The site on this bacterial TrfB transcriptional repressor domain-containing protein poses a problem of mixed chemistry. Its helices and adjoining loops place aliphatic side chains among charged and polar groups, so a binder must cover nonpolar surface while replacing the hydrogen bonds those groups make with water.

Target sequence: MTEKQFEALAKLIRLRGGVSQEAARLVLVEGRQQVEVAAVLNTTPQAVANVIRRCKTAIELAKTVSDEPDER

Starting antibody Fv: VH: QVQLQQSGPGLVKPSQTLSLTCGISGDSISASGQLWNWLRQSPSRGLEWLGRTYYLGSWLNDYAVSMKSRITINPDTSRNQFSLQLNSVTPEDTAVYYCARKGHNTDTSSYVGLDVWGRGTLVTVSS VL: QSVLTQPPSASGTPGQRVTISCSGSSSDDDVDNVNWYQQVPGKPPKLLIYYNNQRPSGVSDRFSGSKSGTSASLAISGLQSEDEADYYCEAFIALRRALVFGGGTKLTVL

Structure prediction before any mutation:
Amino acid sequence: MTEKQFEALAKLIRLRGGVSQEAARLVLVEGRQQVEVAAVLNTTPQAVANVIRRCKTAIELAKTVSDEPDER
Amino acid sequence: QVQLQQSGPGLVKPSQTLSLTCGISGDSISASGQLWNWLRQSPSRGLEWLGRTYYLGSWLNDYAVSMKSRITINPDTSRNQFSLQLNSVTPEDTAVYYCARKGHNTDTSSYVGLDVWGRGTLVTVSS
Amino acid sequence: QSVLTQPPSASGTPGQRVTISCSGSSSDDDVDNVNWYQQVPGKPPKLLIYYNNQRPSGVSDRFSGSKSGTSASLAISGLQSEDEADYYCEAFIALRRALVFGGGTKLTVL
Repeated sequence: MTEKQFEALAKLIRLRGGVSQEAARLVLVEGRQQVEVAAVLNTTPQAVANVIRRCKTAIELAKTVSDEPDER
Repeated sequence: QVQLQQSGPGLVKPSQTLSLTCGISGDSISASGQLWNWLRQSPSRGLEWLGRTYYLGSWLNDYAVSMKSRITINPDTSRNQFSLQLNSVTPEDTAVYYCARKGHNTDTSSYVGLDVWGRGTLVTVSS
Repeated sequence: QSVLTQPPSASGTPGQRVTISCSGSSSDDDVDNVNWYQQVPGKPPKLLIYYNNQRPSGVSDRFSGSKSGTSASLAISGLQSEDEADYYCEAFIALRRALVFGGGTKLTVL
């Protein structure tokens, strides 16, 4: 996803900066592997996986809220 | 067993460049998830992180905000070492300098801390 | 800039339990995981505790860590003379991609 899309997602689910927001950005915008992101940000692979799951769930819910009838 | 060997001059004149090298044995500098750090310690400032280099698809650096204008950390994959250059030094840069590895949980253990340290190099900045 | 505050000194007698505090700023989520280091005079620091409460292999179970909110604590039970050292807490500040250390606590064993 783009930086602008990620900024919108972060506001929508209230990622308030810090490790969780940067972890999600590195994975979703820069395409980095979750294990490597965990090392760079001094956190666990599980913590990174949890925030990514939270982001993906929010994206699916936002698609459901959208008025676009065939958006996949 | 991973070990870090530091080298470099212990005396540097003001306005010159401080240059130190950290050799790595028992691990590759390019190993996934390993972070290679420089730190220093003085009586007045205590233990201070300077910056790091690491491989994440390319070589990246993070530097302490206070050091960004003067610091360079370079990997040397052919020699399995990394260096510190600190420009325009003053007597306030006098300290014991350390290199250290920040471990990564690649096996089973989560040693996400500075788990291997060099022995330290006292660098005195004086006329 | 350090955002981690430690008492400058602590003391105890052999066999006692001593705790050392590390208090961080609560302005953001940057202080999630606290590491602790022991430094014996003349030697480099040694990793003692990581991820708030985990011990590396070879570290005595007399050392334990905990964290509540932005405050972390290192506890040393069964105090011994070789525990006389400086102790540092460390955390990662994600907005700066930087490690920060507390000012250190000098532990004296009386």

Binder residues carry the prefix HC (heavy chain) or LC (light chain), and unprefixed residues belong to the target. Numbering is sequential along each chain. All structures and binding changes are computed predictions, not measurements. Each variant is built from and compared with the template, the best design so far.

## Variant 1

The mutations are H to V at HC position 104, which grazes V35, and F to L at LC position 92, which rests against L41 and N42. The variant shows essentially unchanged predicted binding, and the template stays. HC V104 has no stable contact, while LC L92 keeps both partners, suggesting that this CDR-L3 position needs no aromatic ring.

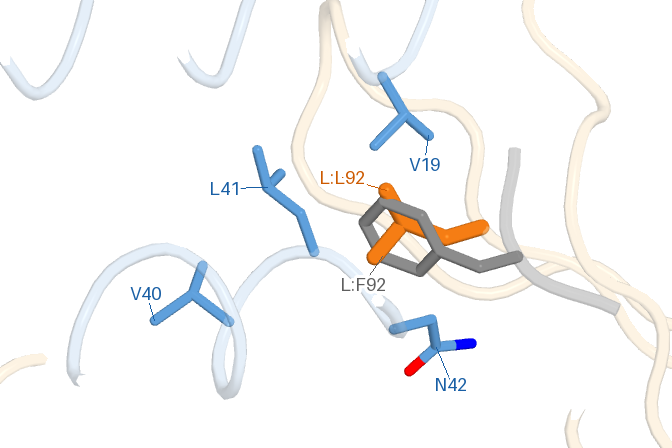
F to L at LC position 92 is shown with V19, V40, L41 and N42 (old side chain gray, new orange, target blue). Only one of the repeated predictions is pictured each time, with dashes for its possible hydrogen bonds; the discussion ignores those that don't recur across predictions.

## Variant 2

Consider L to I at HC position 35, R to G at HC position 52 and F to E at LC position 92. Both original HC residues touch V40, the arginine hydrogen-bonding to its backbone, and LC F92 covers L41 and N42. Predicted binding worsens sharply, and the variant is dropped. No reliable pose emerges, but losing that bond or placing a charge beside L41 could be responsible.

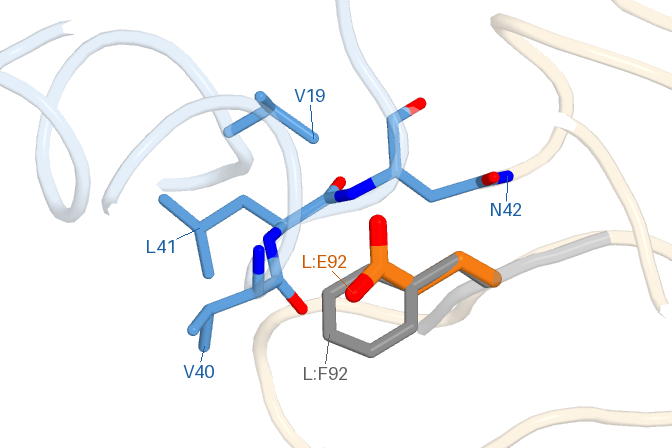
F to E at LC position 92 is overlaid on the earlier pose, with V19, V40, L41 and N42.

## Variant 3

R to F at HC position 52 replaces the partner of the V40 backbone, and R to V at LC position 97 replaces a residue salt-bridged to E22, near R25. If the binder takes on both, its engagement will likely be severely impaired, so the template stands. The pose is uncertain, but neither new side chain can reproduce arginine's polar bonds, which may explain the loss.

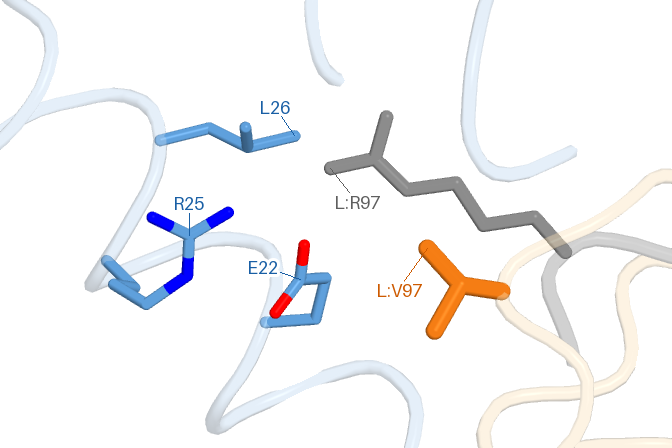
R to V at LC position 97 is shown with E22, R25 and L26.

## Variant 4

G to V at HC position 33 accompanies L to W at HC position 56. The glycine grazes A39, while the leucine lies against R32 and E36, its backbone bonding to R32. The pair is predicted to make the binder superior, and becomes the template. HC V33 meets E36 and A39. HC W56, in CDR-H2, keeps the backbone bond, spans L26, R32, E36, V37 and V40, and hydrogen-bonds to E36. Broader burial probably outweighs the loss of HC L35 packing against V40.

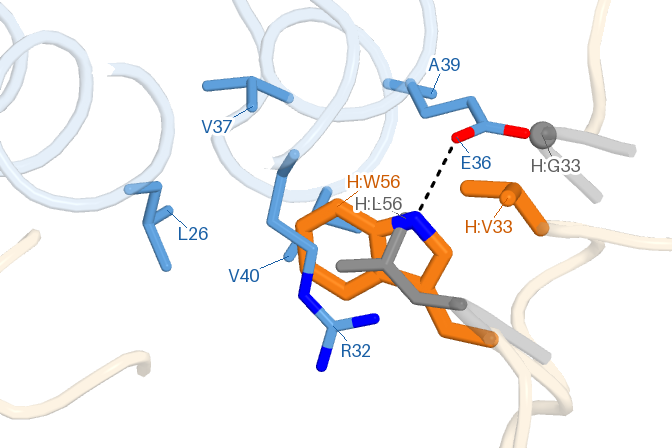
L to W at HC position 56 and G to V at HC position 33 appear with L26, R32, E36, V37, A39 and V40.

## Variant 5

The mutations are L to I at HC position 35, now only brushing A39 and V40, and D to N at LC position 32, which skims V19. The variant shows similar computed binding and is not retained. HC I35 remains marginal and LC N32 has no lasting contact, consistent with conservative changes at the rim.

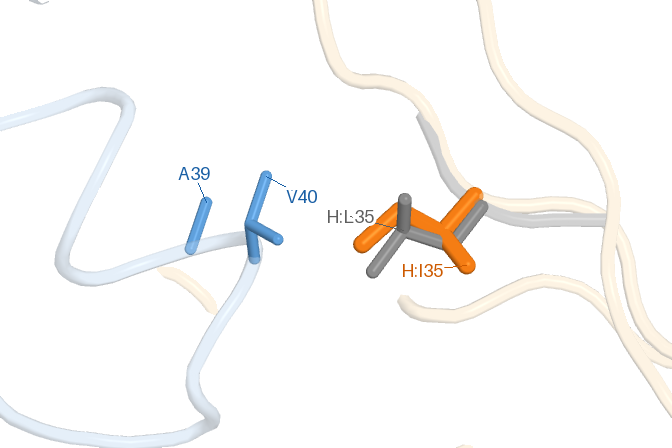
L to I at HC position 35 is shown with A39 and V40.

## Variant 6

Consider Y to D at HC position 111, which contacts A39, with D to S at LC position 29, which has no regular partner. The pair tends to leave predicted binding alone, and the template stays. HC D111 meets N42, LC S29 remains free and LC A94 loses G18, changes that may roughly cancel.

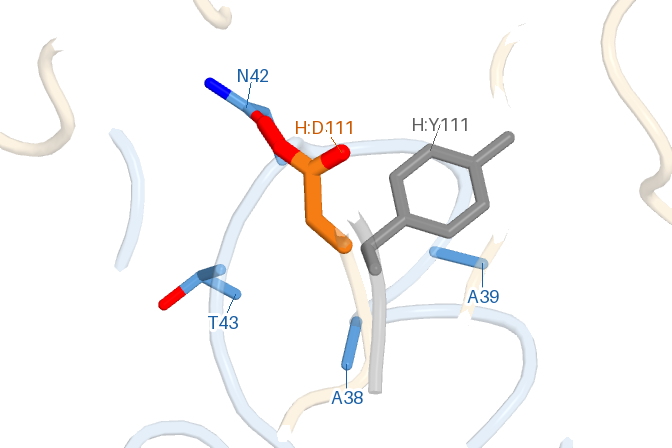
Y to D at HC position 111 is shown with A38, A39, N42 and T43.

## Variant 7

V to G at HC position 112, which lacks a stable contact, joins F to I at LC position 92, which touches L41 and N42. With both, engagement is expected to be enhanced, and this becomes the template. LC I92 keeps L41, HC G112 grazes N42 and LC N35 gains a hydrogen bond to N42, although HC Y111 leaves A39. The smaller residues may let N42 settle between the chains.

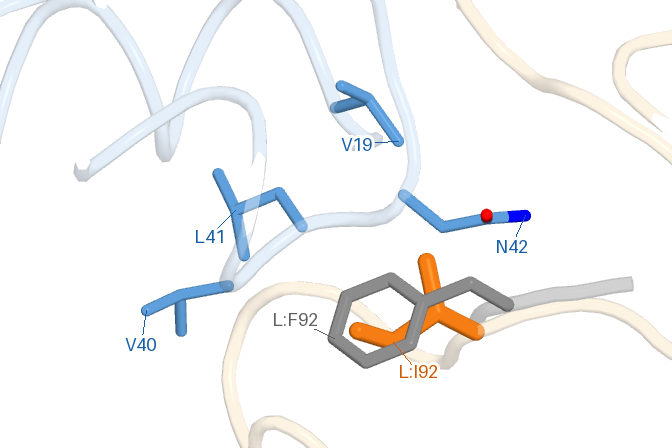
F to I at LC position 92 is shown with V19, V40, L41 and N42.

## Variant 8

Y to I at HC position 54, which rests on V40, accompanies W to Q at HC position 56, which covers the patch around L26, V37 and V40. The pair is predicted to make the binder far inferior to the template and is discarded. Both new residues pack only against E36, and HC S32 loses its bond to E36. Removing both rings probably strips away important nonpolar cover.

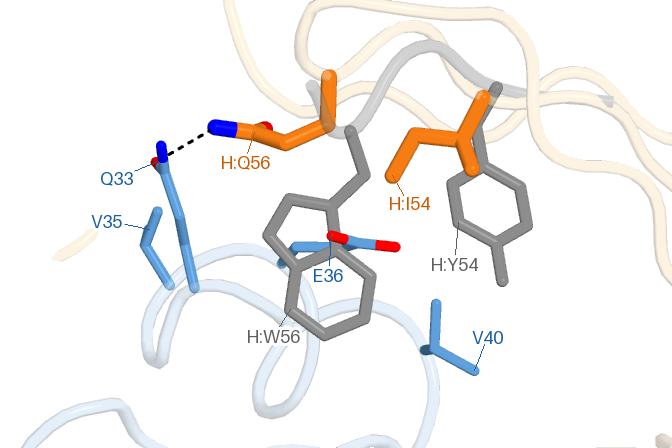
W to Q at HC position 56 and Y to I at HC position 54 appear with Q33, V35, E36 and V40, the old binder overlaid on the new pose.

## Variant 9

The mutations are W to L at HC position 56, replacing the broadly packed indole, and L to S at LC position 95, which grazes E22. The variant shows much poorer predicted binding and is dropped. HC L56 touches only E36, LC S95 has no stable contact, and LC N35 loses its bond to N42. Since LC L95 is marginal, losing the tryptophan is the likelier cause.

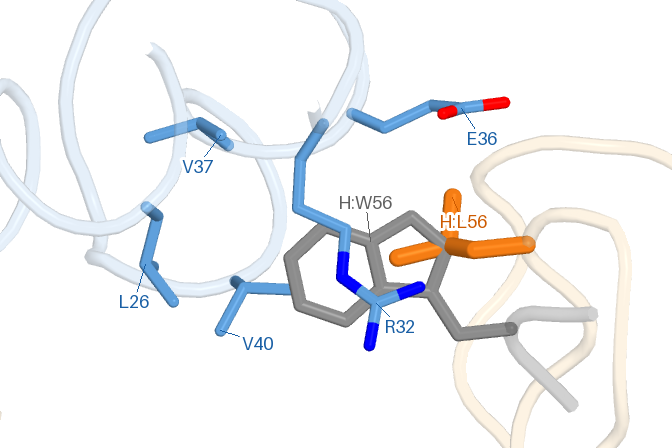
W to L at HC position 56 is shown with L26, R32, E36, V37 and V40.

## Variant 10

Consider V to D at LC position 31, which contacts V19, S20 and A47, with I to F at LC position 92, which contacts L41. Modelled binding hardly moves, and the template stays. LC D31 finds no steady partner, LC F92 covers L41 and N42, and LC N35 loses its bond to N42. The contacts do not clearly explain why these losses are tolerated.

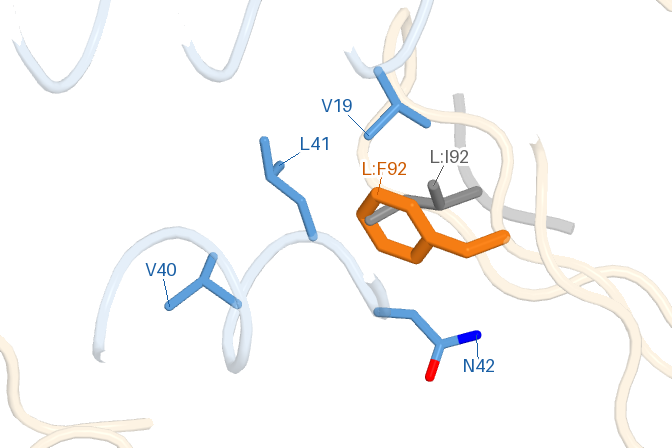
I to F at LC position 92 is shown with V19, V40, L41 and N42.

## Variant 11

N to P at HC position 105 joins V to D at LC position 31 and D to S at LC position 32. HC N105 has no stable contact, LC V31 touches V19, S20 and A47, and LC D32 touches V19. With all three, engagement is predicted to be enhanced, and this becomes the template.

HC P105 meets A39, LC S32 only grazes V19, and LC D30 gains a salt bridge to R16. LC D31 hydrogen-bonds to the backbone of V19 and S20 and to the S20 side chain, at the start of a helix, where free amide groups suit a carboxylate. The same aspartate makes no such bonds in variant 10, so it probably depends on its surroundings, perhaps on removal of the neighboring charge.

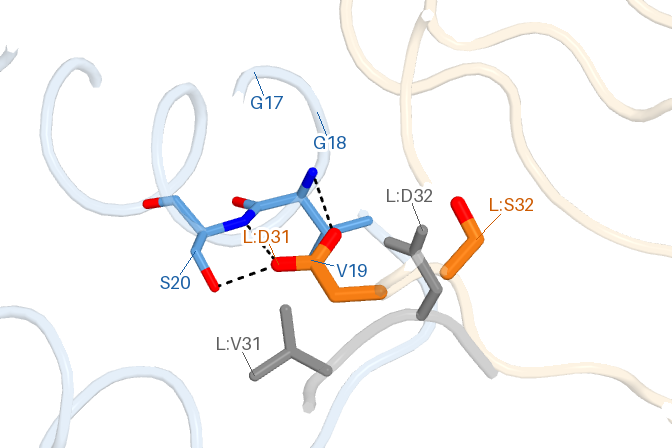
V to D at LC position 31 and D to S at LC position 32 appear with G17, G18, V19 and S20, the old binder overlaid on the new pose.

## Variant 12

P to R at HC position 105 accompanies Y to D at LC position 51 and A to I at LC position 94. The proline touches A39, the tyrosine covers N42 through T44 and bonds to the T43 backbone, and the alanine meets G18 and V19. The set is predicted to make the binder far inferior and is discarded. HC R105 merely brushes T44 and P45, LC D51 keeps only T44, and LC I94 adds E22. Lost tyrosine contacts or crowding near V19 could contribute.

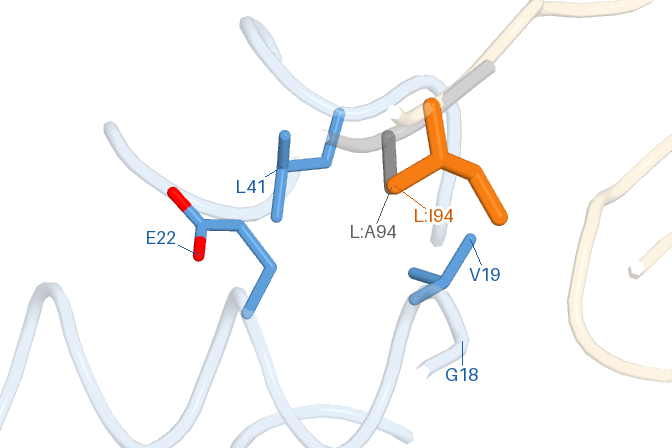
A to I at LC position 94 is shown with G18, V19, E22 and L41.

## Variant 13

The mutations are D to F at LC position 31, which bonds to V19 and S20, and R to Y at LC position 97, which pairs with E22. The variant shows poorer predicted binding and is dropped. LC F31 contacts V19, S20, A23, T43 and A47, while LC Y97 hydrogen-bonds to E22 and reaches L26, V40 and L41. The added packing apparently cannot replace the charged groups' interactions.

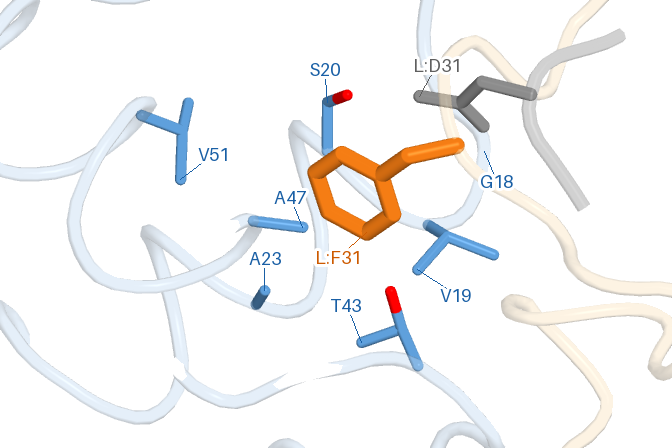
D to F at LC position 31 is shown with V19, S20, A23, T43 and A47.

## Variant 14

Consider E to Q at LC position 90, which skims N42, with I to W at LC position 92, which rests on L41. The pair tends to worsen computed binding, and the template stays. LC Q90 has no stable contact, and LC W92 trades L41 for N42. Its bulk may shift CDR-L1, which loses bonds to R16 and the V19 backbone.

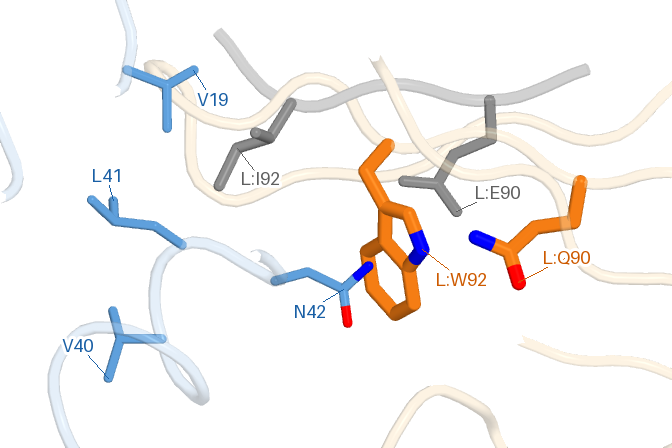
I to W at LC position 92 and E to Q at LC position 90 appear with V19, V40, L41 and N42.

## Variant 15

W to F at HC position 56, which covers the L26 and V40 patch and bonds to E36, joins G to H at HC position 112, which grazes N42. With both, engagement is expected to be severely impaired, so neither is kept. HC F56 touches only V35 and E36, while HC H112 bonds to the backbone of A38 and A39. Phenylalanine lacks the indole's reach and hydrogen-bond donor, and the histidine may also displace the target.

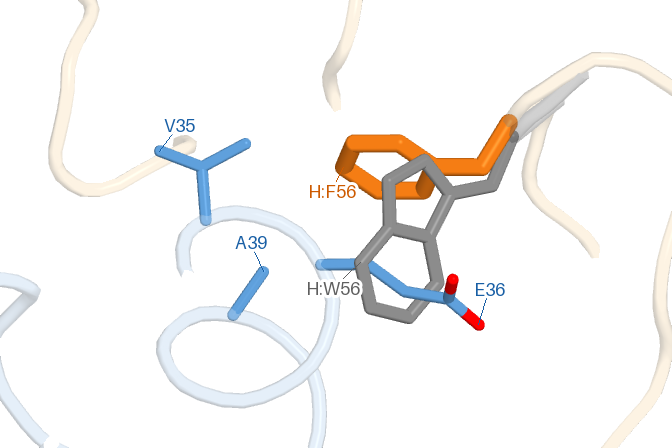
W to F at HC position 56 appears with V35, E36 and A39, the old binder overlaid on the new pose.

## Variant 16

The LC takes D to W at position 30, N to S at position 35 and R to L at position 97. The original residues respectively pair with R16, brush N42 and pair with E22. The set is predicted to make the binder inferior and is dropped. LC W30 has no lasting contact, LC S35 still brushes N42, and LC L97 meets L41. Losing both salt bridges is a plausible cause.

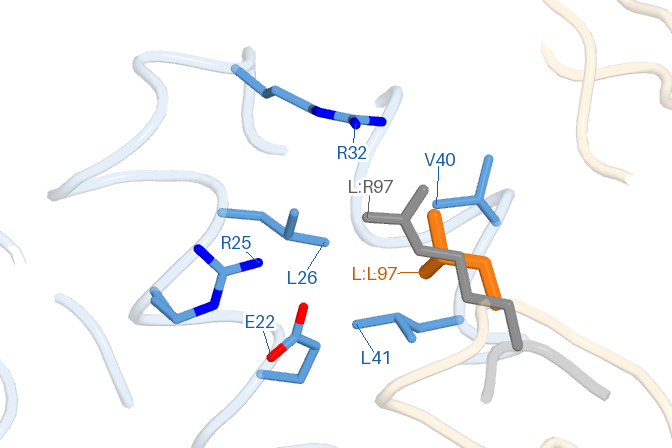
R to L at LC position 97 is shown with E22, R25, L26 and L41.

## Variant 17

The mutations are D to E at LC position 31, which bonds to V19 and S20, and I to S at LC position 92, which contacts L41. The variant shows much poorer modelled binding and is discarded. LC E31 only skims S20, T43 and A47, LC S92 meets N42 instead of L41, and the R16 salt bridge disappears. Glutamate may be too long for the helix end, and serine too small and polar for L41.

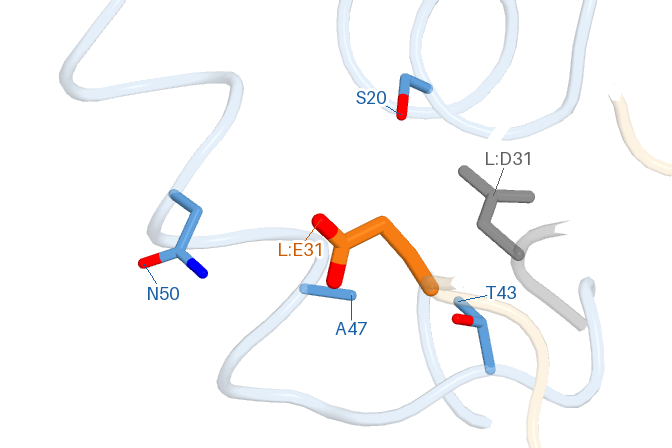
D to E at LC position 31 appears with S20, T43, A47 and N50, the old binder overlaid on the new pose.

## Variant 18

Consider H to L at HC position 104, which rests on V35, with D to L at LC position 29, which has no regular partner. The pair tends to leave predicted binding alone, and the template stays. HC L104 meets E36 and LC L29 remains free. Together with variants 1 and 6, this suggests that both positions are permissive.

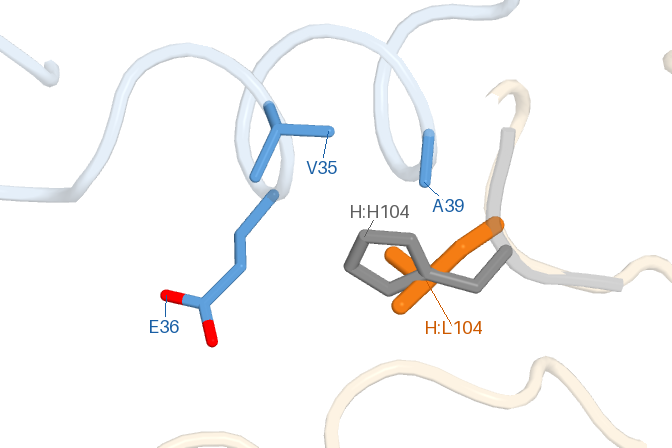
H to L at HC position 104 is shown with V35, E36 and A39.

## Final design

The best design is variant 11, which also carries the mutations of variants 4 and 7 and is predicted to bind far better than the start, with a confidently modelled interface.

Final sequence: VH: QVQLQQSGPGLVKPSQTLSLTCGISGDSISASVQLWNWLRQSPSRGLEWLGRTYYWGSWLNDYAVSMKSRITINPDTSRNQFSLQLNSVTPEDTAVYYCARKGHPTDTSSYGGLDVWGRGTLVTVSS VL: QSVLTQPPSASGTPGQRVTISCSGSSSDDDDSNVNWYQQVPGKPPKLLIYYNNQRPSGVSDRFSGSKSGTSASLAISGLQSEDEADYYCEAIIALRRALVFGGGTKLTVL

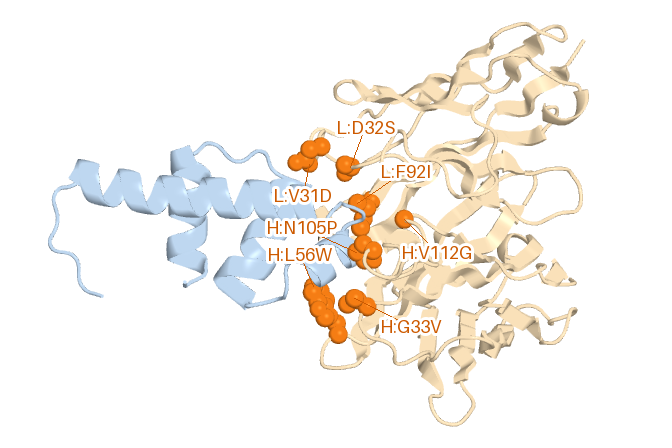
The final complex shows the target in pale blue and the binder in pale orange, with side chains that differ from the start as orange spheres.

## What the target favors

The predictions favor tryptophan at HC position 56, covering L26, V37 and V40 while bonding to E36, with HC V33 against the same helix as E36. Opposite L41, they favor a moderately sized hydrophobic residue at LC position 92, where isoleucine, leucine and phenylalanine all appear acceptable. In CDR-H3, the favored design has compact HC P105 and HC G112.

Around this packing, the predictions favor well-matched polar partners: LC D31, alongside LC S32, at the V19 and S20 helix end, LC D30 with R16, LC R97 with E22, and HC R52 and LC Y51 on the backbone of V40 and T43, respectively.

Because every variant combines mutations, these individual roles remain inferences. With that limit, the predictions argue against shrinking HC W56, lengthening LC D31, replacing HC R52 or LC Y51, trading salt bridges for nonpolar bulk, or placing a polar or oversized side chain opposite L41.